# Design review: a nanobody against Immunity protein 51

The target was Immunity protein 51 from Actinomycetes, possibly a single domain of it.

Target sequence: MPFLVVERDQFVARFPASPADDLEQLEDQDFYVTLTGGPTYYATVMTLGAIDAALRRWAVTGEAAGGRYFFTTDLVITPRPGLTAMIDAIEGLVREGEIGGACQVIPDPT

Starting nanobody, numbered sequentially like the target: QVQLQESGGGLVQAGGSLRLSCAASGRNSDFGGMAWFRQTPGKEREFVAAIDDSGDLKLYADSVKGRLTISRGNAKNTVSLQMNVLKPDDTAVYYCAASDRLSYDKYDYWGQGTQVTVSS

Computed backbone of the complex, before any changes:
């Protein structure tokens, strides 16, 4: 499974891609976001639909007290699916100086 | 009828640079996604880079990150791949591809390929 990279002026976003994924229909994607000259952050980007699907599944499996809550660190919620929407959201967080408050710094995976 | 023509391949020493170009022609040459793939003998074709129609979203395989740059020539329906700090592992036939939307694996039109050979 390849890691794919999107480069922007202030950051590089790396993410694992699945052959089954339609990049313009992504609803749940983890990113490694490396700021230019700066640290790497971990971000989980999800749509509201993906969060709802997880809660419904957990109601059956019993996870998260039967779907009574959704919690993950480093969560970024987008209103629309797709790689473009997700990268734009990350870029907004970076440009507004908010990514350090929203997402955890992680060691550079390389 | 859509036709893709690659150019710019050749022999280069390791650490060198090369610029590949692909020109799309035909009545409907405005593509939502254009890409470069490469293939070495005995291996599956692998994704290298893609670019959307506006040029705003550029997508790369992690293995080429920081060394290869995809660009659109907005006035010419041309995409290019600037290849820097080339390694012997970059030796392959490079294919241009196009489709109505950005993808890493689903493209409708393909060029015939151009050989890139990187010597040590």
């Amino acid at each position: 499974m390849p890691f794919l990279v999107v480069e922007r002026d202030q950051f590089v976003a790396r993410f694992p891609a699945s052959p089954a994924d339609d990049l313009e229909q992504l609803e749940d994607q983890d990113f490694y976001v490396t700021l230019t000259g700066g640290p790497t952050y971990y971000a989980t980007v999800m749509t509201l639909g993906a969060i709802d699907a997880a809660l419904r599944r957990w109601a059956v499996t019993g996870e998260a007290a039967g779907g009574r809550y959704f919690f993950t660190t480093d969560l970024v919620i987008t209103p629309r699916p797709g790689l473009t929407a997700m990268i734009d959201a990350i870029e907004g967080l970076v440009r507004e100086g908010e990514i350090g408050g929203a997402c955890q710094v992680i060691p550079d995976p390389t | 009828q859509v036709q893709l023509q690659e150019s710019g391949g050749g022999l280069v020493q390791a650490g060198g640079s090369l610029r590949l170009s692909c020109a799309a022609s035909g009545r409907n040459s405005d593509f939502g996604g254009m890409a470069w793939f490469r293939q070495t003998p005995g291996k599956e074709r692998e994704f290298v880079a893609a670019i959307d129609d506006s040029g705003d979203l550029k997508l790369y395989a992690d293995s080429v990150k920081g060394r290869l740059t995809i660009s659109r020539g907005n006035a010419k329906n041309t995409v290019s791949l600037q290849m820097n700090v080339l390694k012997p592992d970059d030796t392959a036939v490079y294919y241009c591809a196009a489709s109505d939307r950005l993808s890493y694996d689903k493209y409708d039109y393909w060029g015939q390929g151009t050989q890139v050979t990187v010597s040590s």

Every structure and binding outcome here was predicted, and none was measured.

## CDR2 and CDR3 on the target's strands and loop

In trial 1, the complex bearing L57P+R101K+D105E was likely far looser than the starting one and could not be modelled reliably. The binder's Leu57 had rested on the target's Val6 and Thr84, its Arg101 had formed a salt bridge with Asp22, and its Asp105 had grazed Pro19. Proline may have distorted CDR2, though no mutation was isolated.

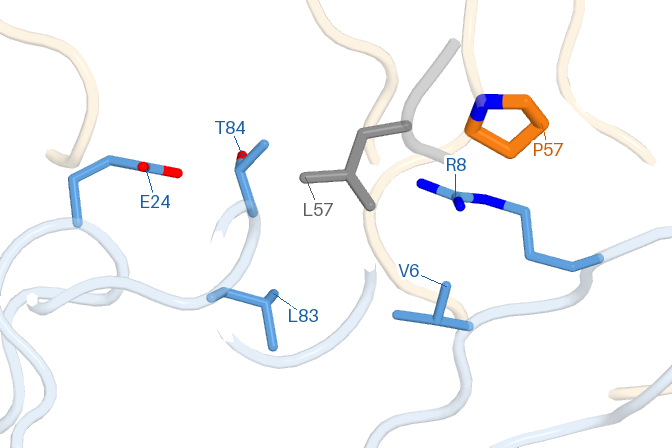
L57P overlaid on the earlier pose near target Val6 and Thr84, with the old side chain gray, the new one orange and target residues blue. These views use one predicted model apiece and draw its polar contacts as dashes; the text follows the consensus of the predictions, so the two can differ.

What L102K+Y104W produced in trial 2 was much weaker predicted binding, with no dependable pose. In CDR3, Leu102 had only brushed the target's Glu24, whereas Tyr104 had nestled against Leu4, Ala17 and Leu23. Tryptophan may have been too large for that space.

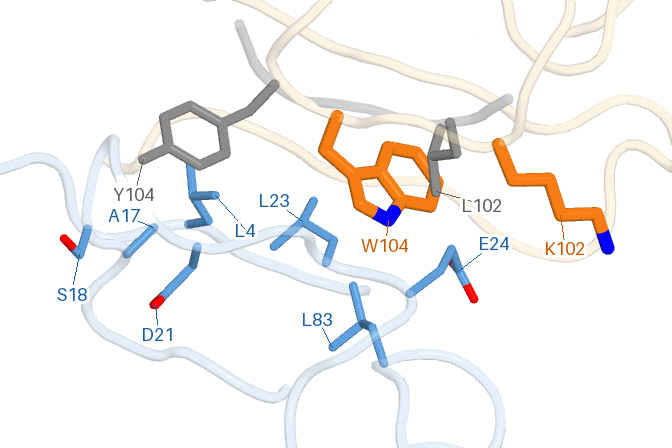
Y104W and L102K overlaid near target Leu4, Ala17, Leu23 and Glu24.

Trial 3 tried K58F, and modelled binding dropped. CDR2's Lys58 had lain lightly along the target's Val5, Val6 and Glu7, and the variant's placement was uncertain. Losing a positive charge near Glu7 may have mattered.

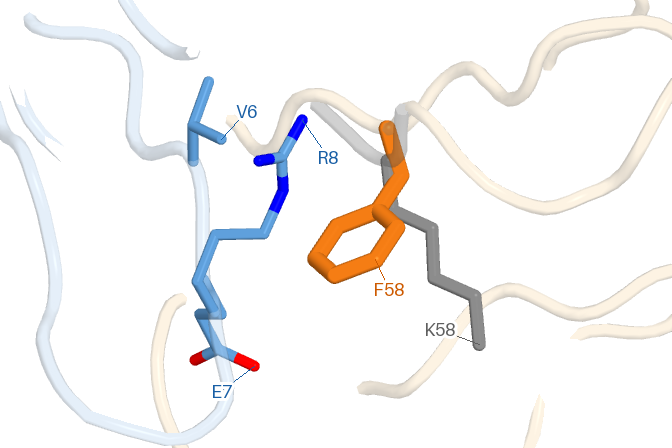
K58F overlaid near target Val6, Glu7 and Arg8.

The thing to know about trial 4's D56V+R101A+Y104G was that it greatly weakened the predicted interaction, leaving no trustworthy pose. The binder's Asp56 had hardly reached the target's Arg8. The likelier cost lay in CDR3, which lost both Tyr104's ring and the charge that paired with the target's Asp22.

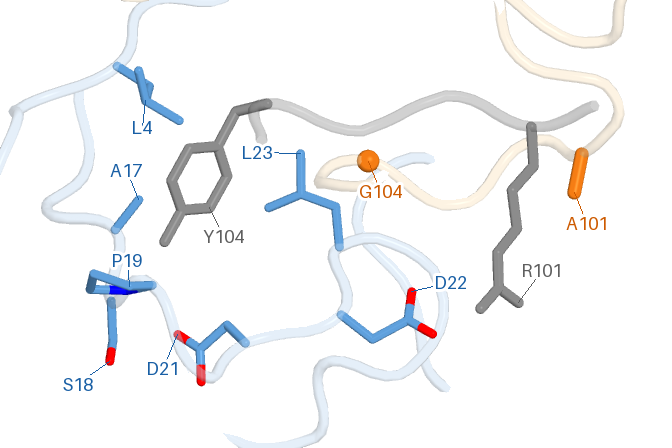
Y104G and R101A overlaid near target Leu4, Ala17, Asp22 and Leu23.

When K58I+D105T was introduced in trial 5, predicted binding was weakened and the pose became uncertain. Both binder residues had made only marginal contact, but Lys58's charge was again removed from beside the target's Glu7.

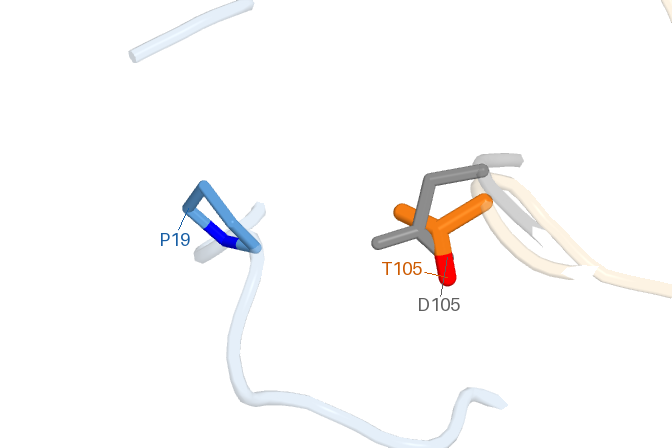
D105T overlaid near target Pro19.

Trial 6 looked at L59A+S103V+D105L, and the predicted call was sharply reduced binding, without a reliable pose. The binder's Ser103 and Asp105 had been peripheral, while Leu59 had covered the target's Leu4 and Phe15. Alanine probably left that hydrophobic patch underfilled. The starting nanobody remained the working design.

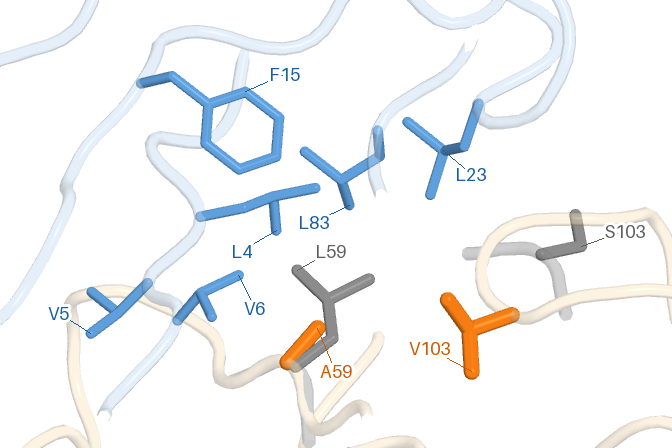
L59A and S103V overlaid near target Leu4, Phe15 and Leu23.

## CDR2 and the target's helix

In trial 7, the complex bearing D56R+L57M was likely tighter than with the working design. Where Asp56 had done little, Arg56 formed salt bridges with the target's helical Asp88 and Glu91 and a backbone hydrogen bond to Arg8, despite their like charges. Met57 kept leucine's contacts with the target's Val6 and Thr84 and added Leu83 and Ile87. Better charge pairing and wider hydrophobic cover plausibly outweighed the lost contact between the binder's Tyr60 and the target's Glu7. Both mutations entered the working design.

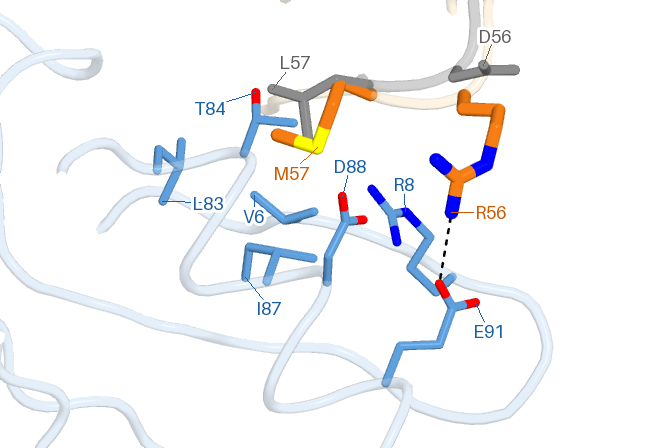
L57M and D56R with target Val6, Arg8, Leu83, Thr84, Ile87, Asp88 and Glu91.

What R56K+L59K produced in trial 8 was far weaker predicted binding and no credible pose. Lysine kept the charge at binder position 56 but lacked arginine's broad hydrogen-bonding tip. At 59, it probably forced a charge against the target's nonpolar Leu4 and Phe15.

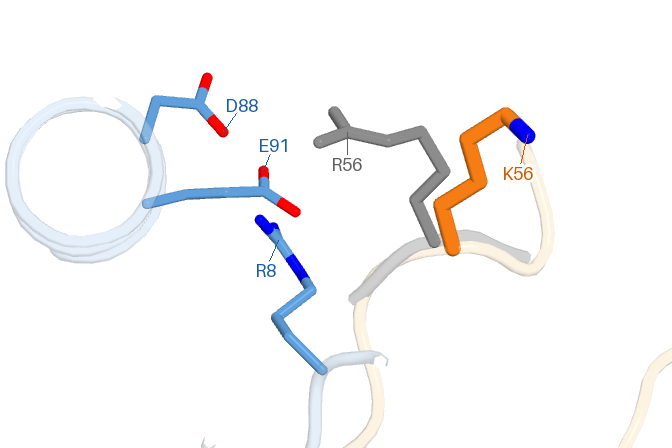
R56K overlaid near target Arg8, Asp88 and Glu91.

Trial 9 tried R56K+S103Y+Y104H, and modelled binding fell steeply. Lys56 kept the backbone hydrogen bond to the target's Arg8 but lost both salt bridges, suggesting that charge alone was insufficient. His104 touched the target's Leu4 and Leu23, where tyrosine had by then spanned Leu4, Ser18 and Pro19. Contacts gained by Tyr103 with the target's Asp22 and by Tyr60 with Glu7 did not compensate.

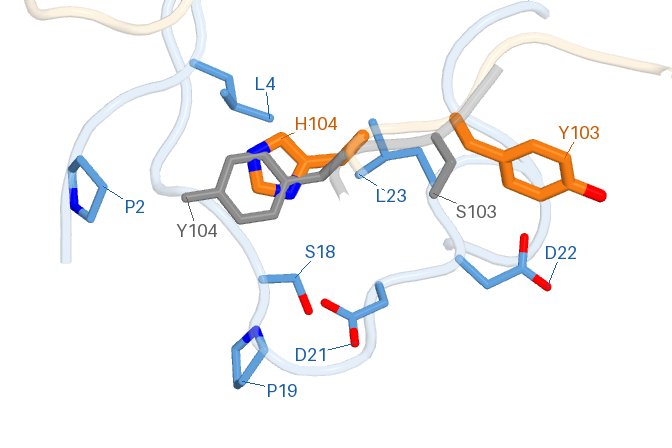
Y104H and S103Y with target Leu4, Ser18, Pro19, Asp22 and Leu23.

The thing to know about trial 10's M57F was that it alone severely weakened the predicted interaction, leaving the pose unresolved. Flexible Met57 had fitted among the target's Val6, Leu83, Thr84 and Ile87, where a rigid ring was probably too bulky.

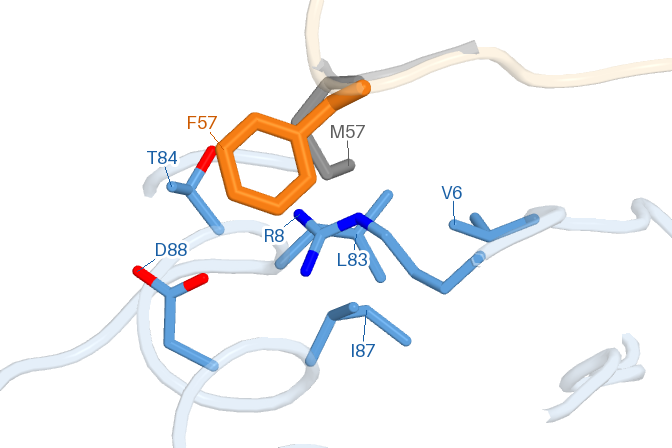
M57F overlaid near target Val6, Leu83, Thr84 and Ile87.

## CDR3 and the target's acidic loop

When S99G+R101E+D105N was introduced in trial 11, predicted binding was improved. Asn105 hydrogen-bonded to the backbone of the target's Pro19, which aspartate had only skimmed. An amide can donate such a bond, while a carboxylate cannot. Glu101 gave up arginine's salt bridge with the target's Asp22 and leaned on Glu24, a trade that charge did not explain. Binder position 99 made no lasting contact either way. All three were carried forward, their separate contributions unknown.

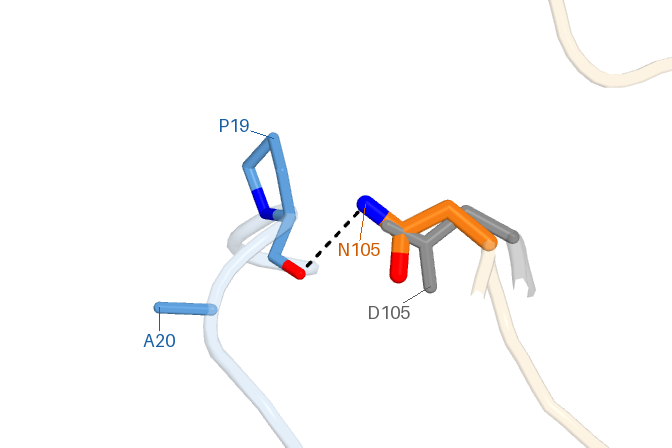
D105N with target Pro19 and Ala20.

Trial 12 looked at M57V+E101D, and the predicted call was greatly reduced binding, with an uncertain pose. Both side chains became shorter. Valine probably could not span the target's Val6 and helix as Met57 had, and the binder's contact with Glu24 may also have changed.

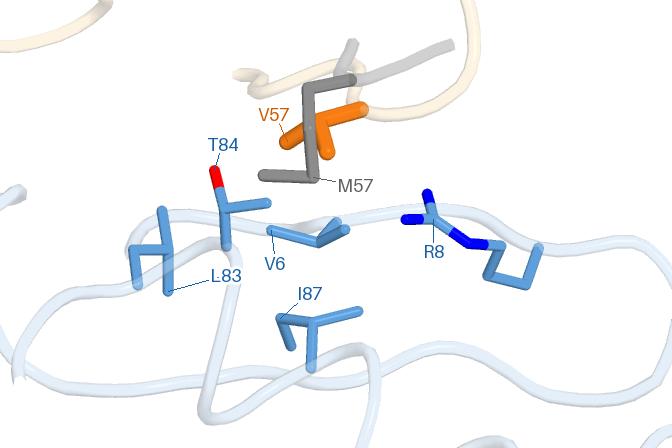
M57V with target Val6, Leu83, Thr84 and Ile87.

In trial 13, the complex bearing E101R+N105H was likely far looser than with the working design. The restored Arg101 left the target's Glu24 and only grazed Asp22, without its former salt bridge. His105 kept the bond to the target's Pro19, while the binder's Lys65 lost contact with Glu7. That backbone bond was evidently not enough by itself.

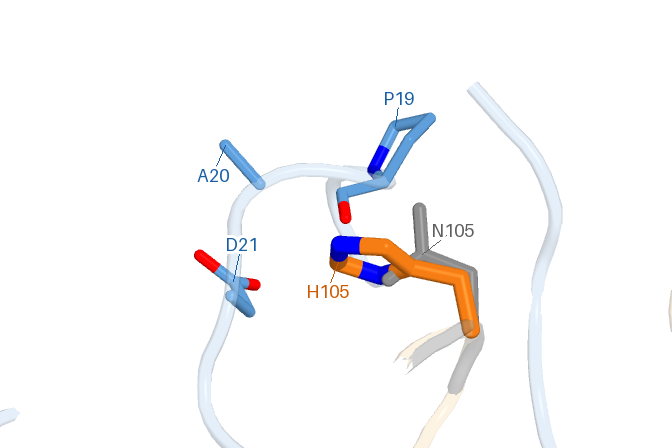
N105H with target Pro19, Ala20 and Asp21.

What R56D+M57L+N105D produced in trial 14 was much weaker predicted binding. Asp105 lost the bond to the target's Pro19, while Leu57 matched methionine's contacts. Asp56 made a backbone hydrogen bond to the target's Arg8 but put negative charge near the acidic helix. Arg56's salt bridges were absent from the working design's model at this stage, so their loss could not be blamed.

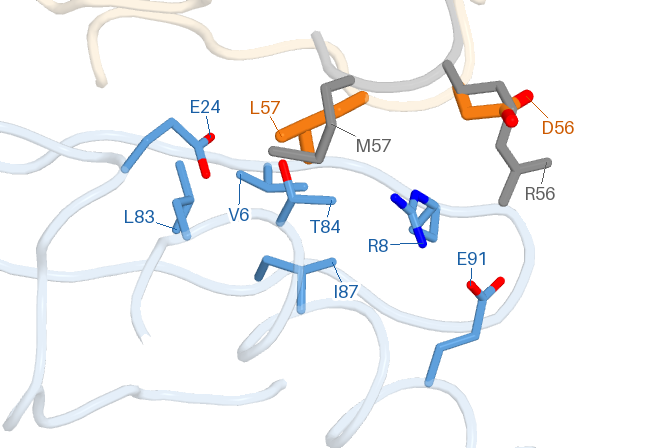
M57L and R56D with target Val6, Arg8, Leu83, Thr84, Ile87 and Glu91.

## The rim of the interface

Trial 15 tried K58T+Y107W, and modelled binding dropped sharply. Thr58 skimmed the same target strand as lysine, CDR3 position 107 stayed clear of the target, and Met57 lost its contact with the target's Thr84. These small shifts hardly explained so large a fall, although Lys58's charge was gone once more.

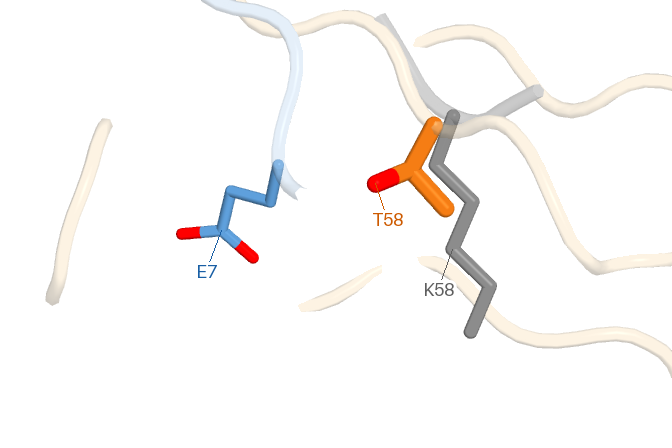
K58T with target Glu7.

The thing to know about trial 16's E101D+K106D was that it weakened the predicted interaction. Asp101 still reached the target's Glu24, but Asp106 lost lysine's faint contact with Asp22. Turning a positive charge negative beside this acidic loop may have been the cost.

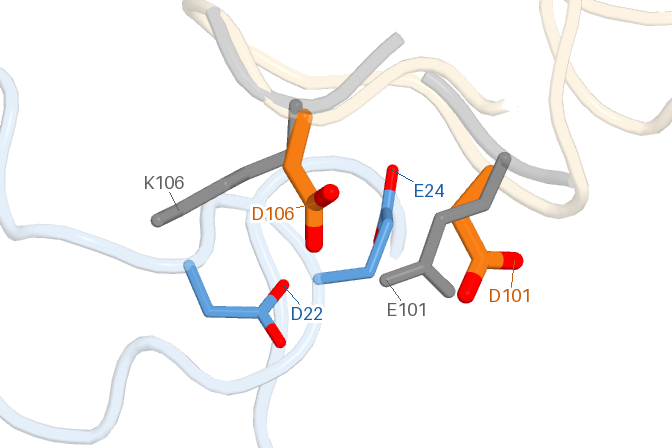
E101D and K106D with target Asp22 and Glu24.

When G33A was introduced in trial 17, predicted binding was improved. This CDR1 position made no steady target contact as either residue, but the binder's Leu59 now also reached the target's Leu83. Alanine may have acted indirectly by steadying the neighboring loops, and it was kept.

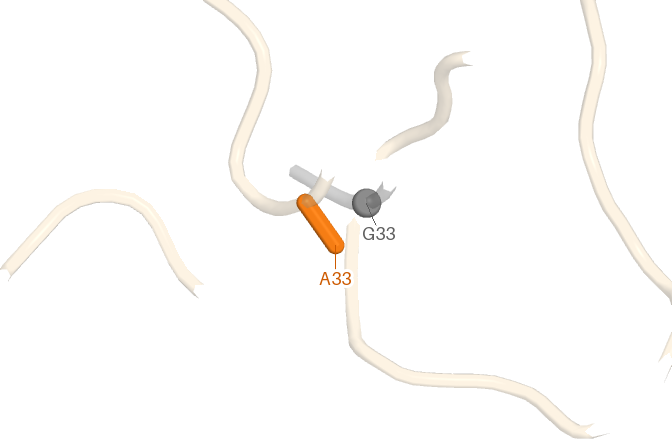
G33A, with no target residue close enough to be drawn.

## What the target wants from a binder

The best design carried G33A+D56R+L57M+S99G+R101E+D105N and was predicted to bind far better than the start, with a confidently modelled interface.

Final sequence: QVQLQESGGGLVQAGGSLRLSCAASGRNSDFGAMAWFRQTPGKEREFVAAIDDSGRMKLYADSVKGRLTISRGNAKNTVSLQMNVLKPDDTAVYYCAAGDELSYNKYDYWGQGTQVTVSS

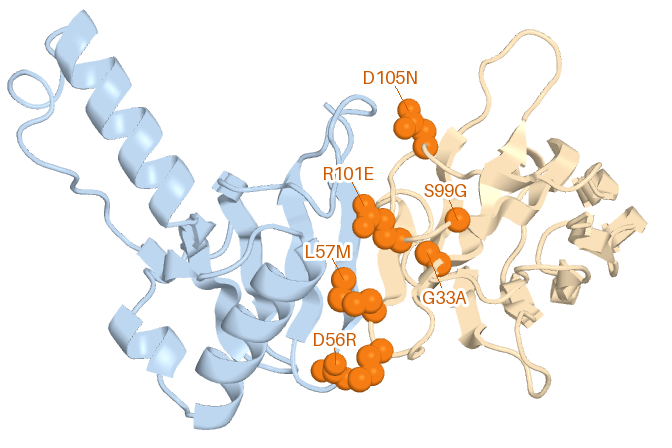
The final complex, with the target pale blue, the binder pale orange and side chains that differ from the start as orange spheres.

The predictions favored a hydrophobic center: flexible Met57 between the target's Val6 and helix, Leu59 over Leu4, Phe15 and Leu83, and Tyr104 across Pro2, Leu4 and Ala17 to Pro19. Around it they favored Arg56 facing the target's Asp88 and Glu91, Lys58 beside Glu7, and a hydrogen-bond donor, Asn105, at Pro19's backbone. Ala33 helped from outside the interface, while Glu101 was supported only in combination.

The binder's Lys58, Tyr60 and Asp62 bonded backbone to backbone with the target's Glu7, Val5 and Phe3. Asp62 also formed a salt bridge with the target's Arg14, while Phe47 rested on Leu4 and Lys65 on Val5. These framework positions were never varied.

The predictions most clearly disfavored phenylalanine at binder position 57 or 58. With less certainty, since the mutations came in groups, they also argued against proline or valine at 57, a small or charged residue at 59, added negative charge at 106, and replacing Arg56, Lys58 or Tyr104.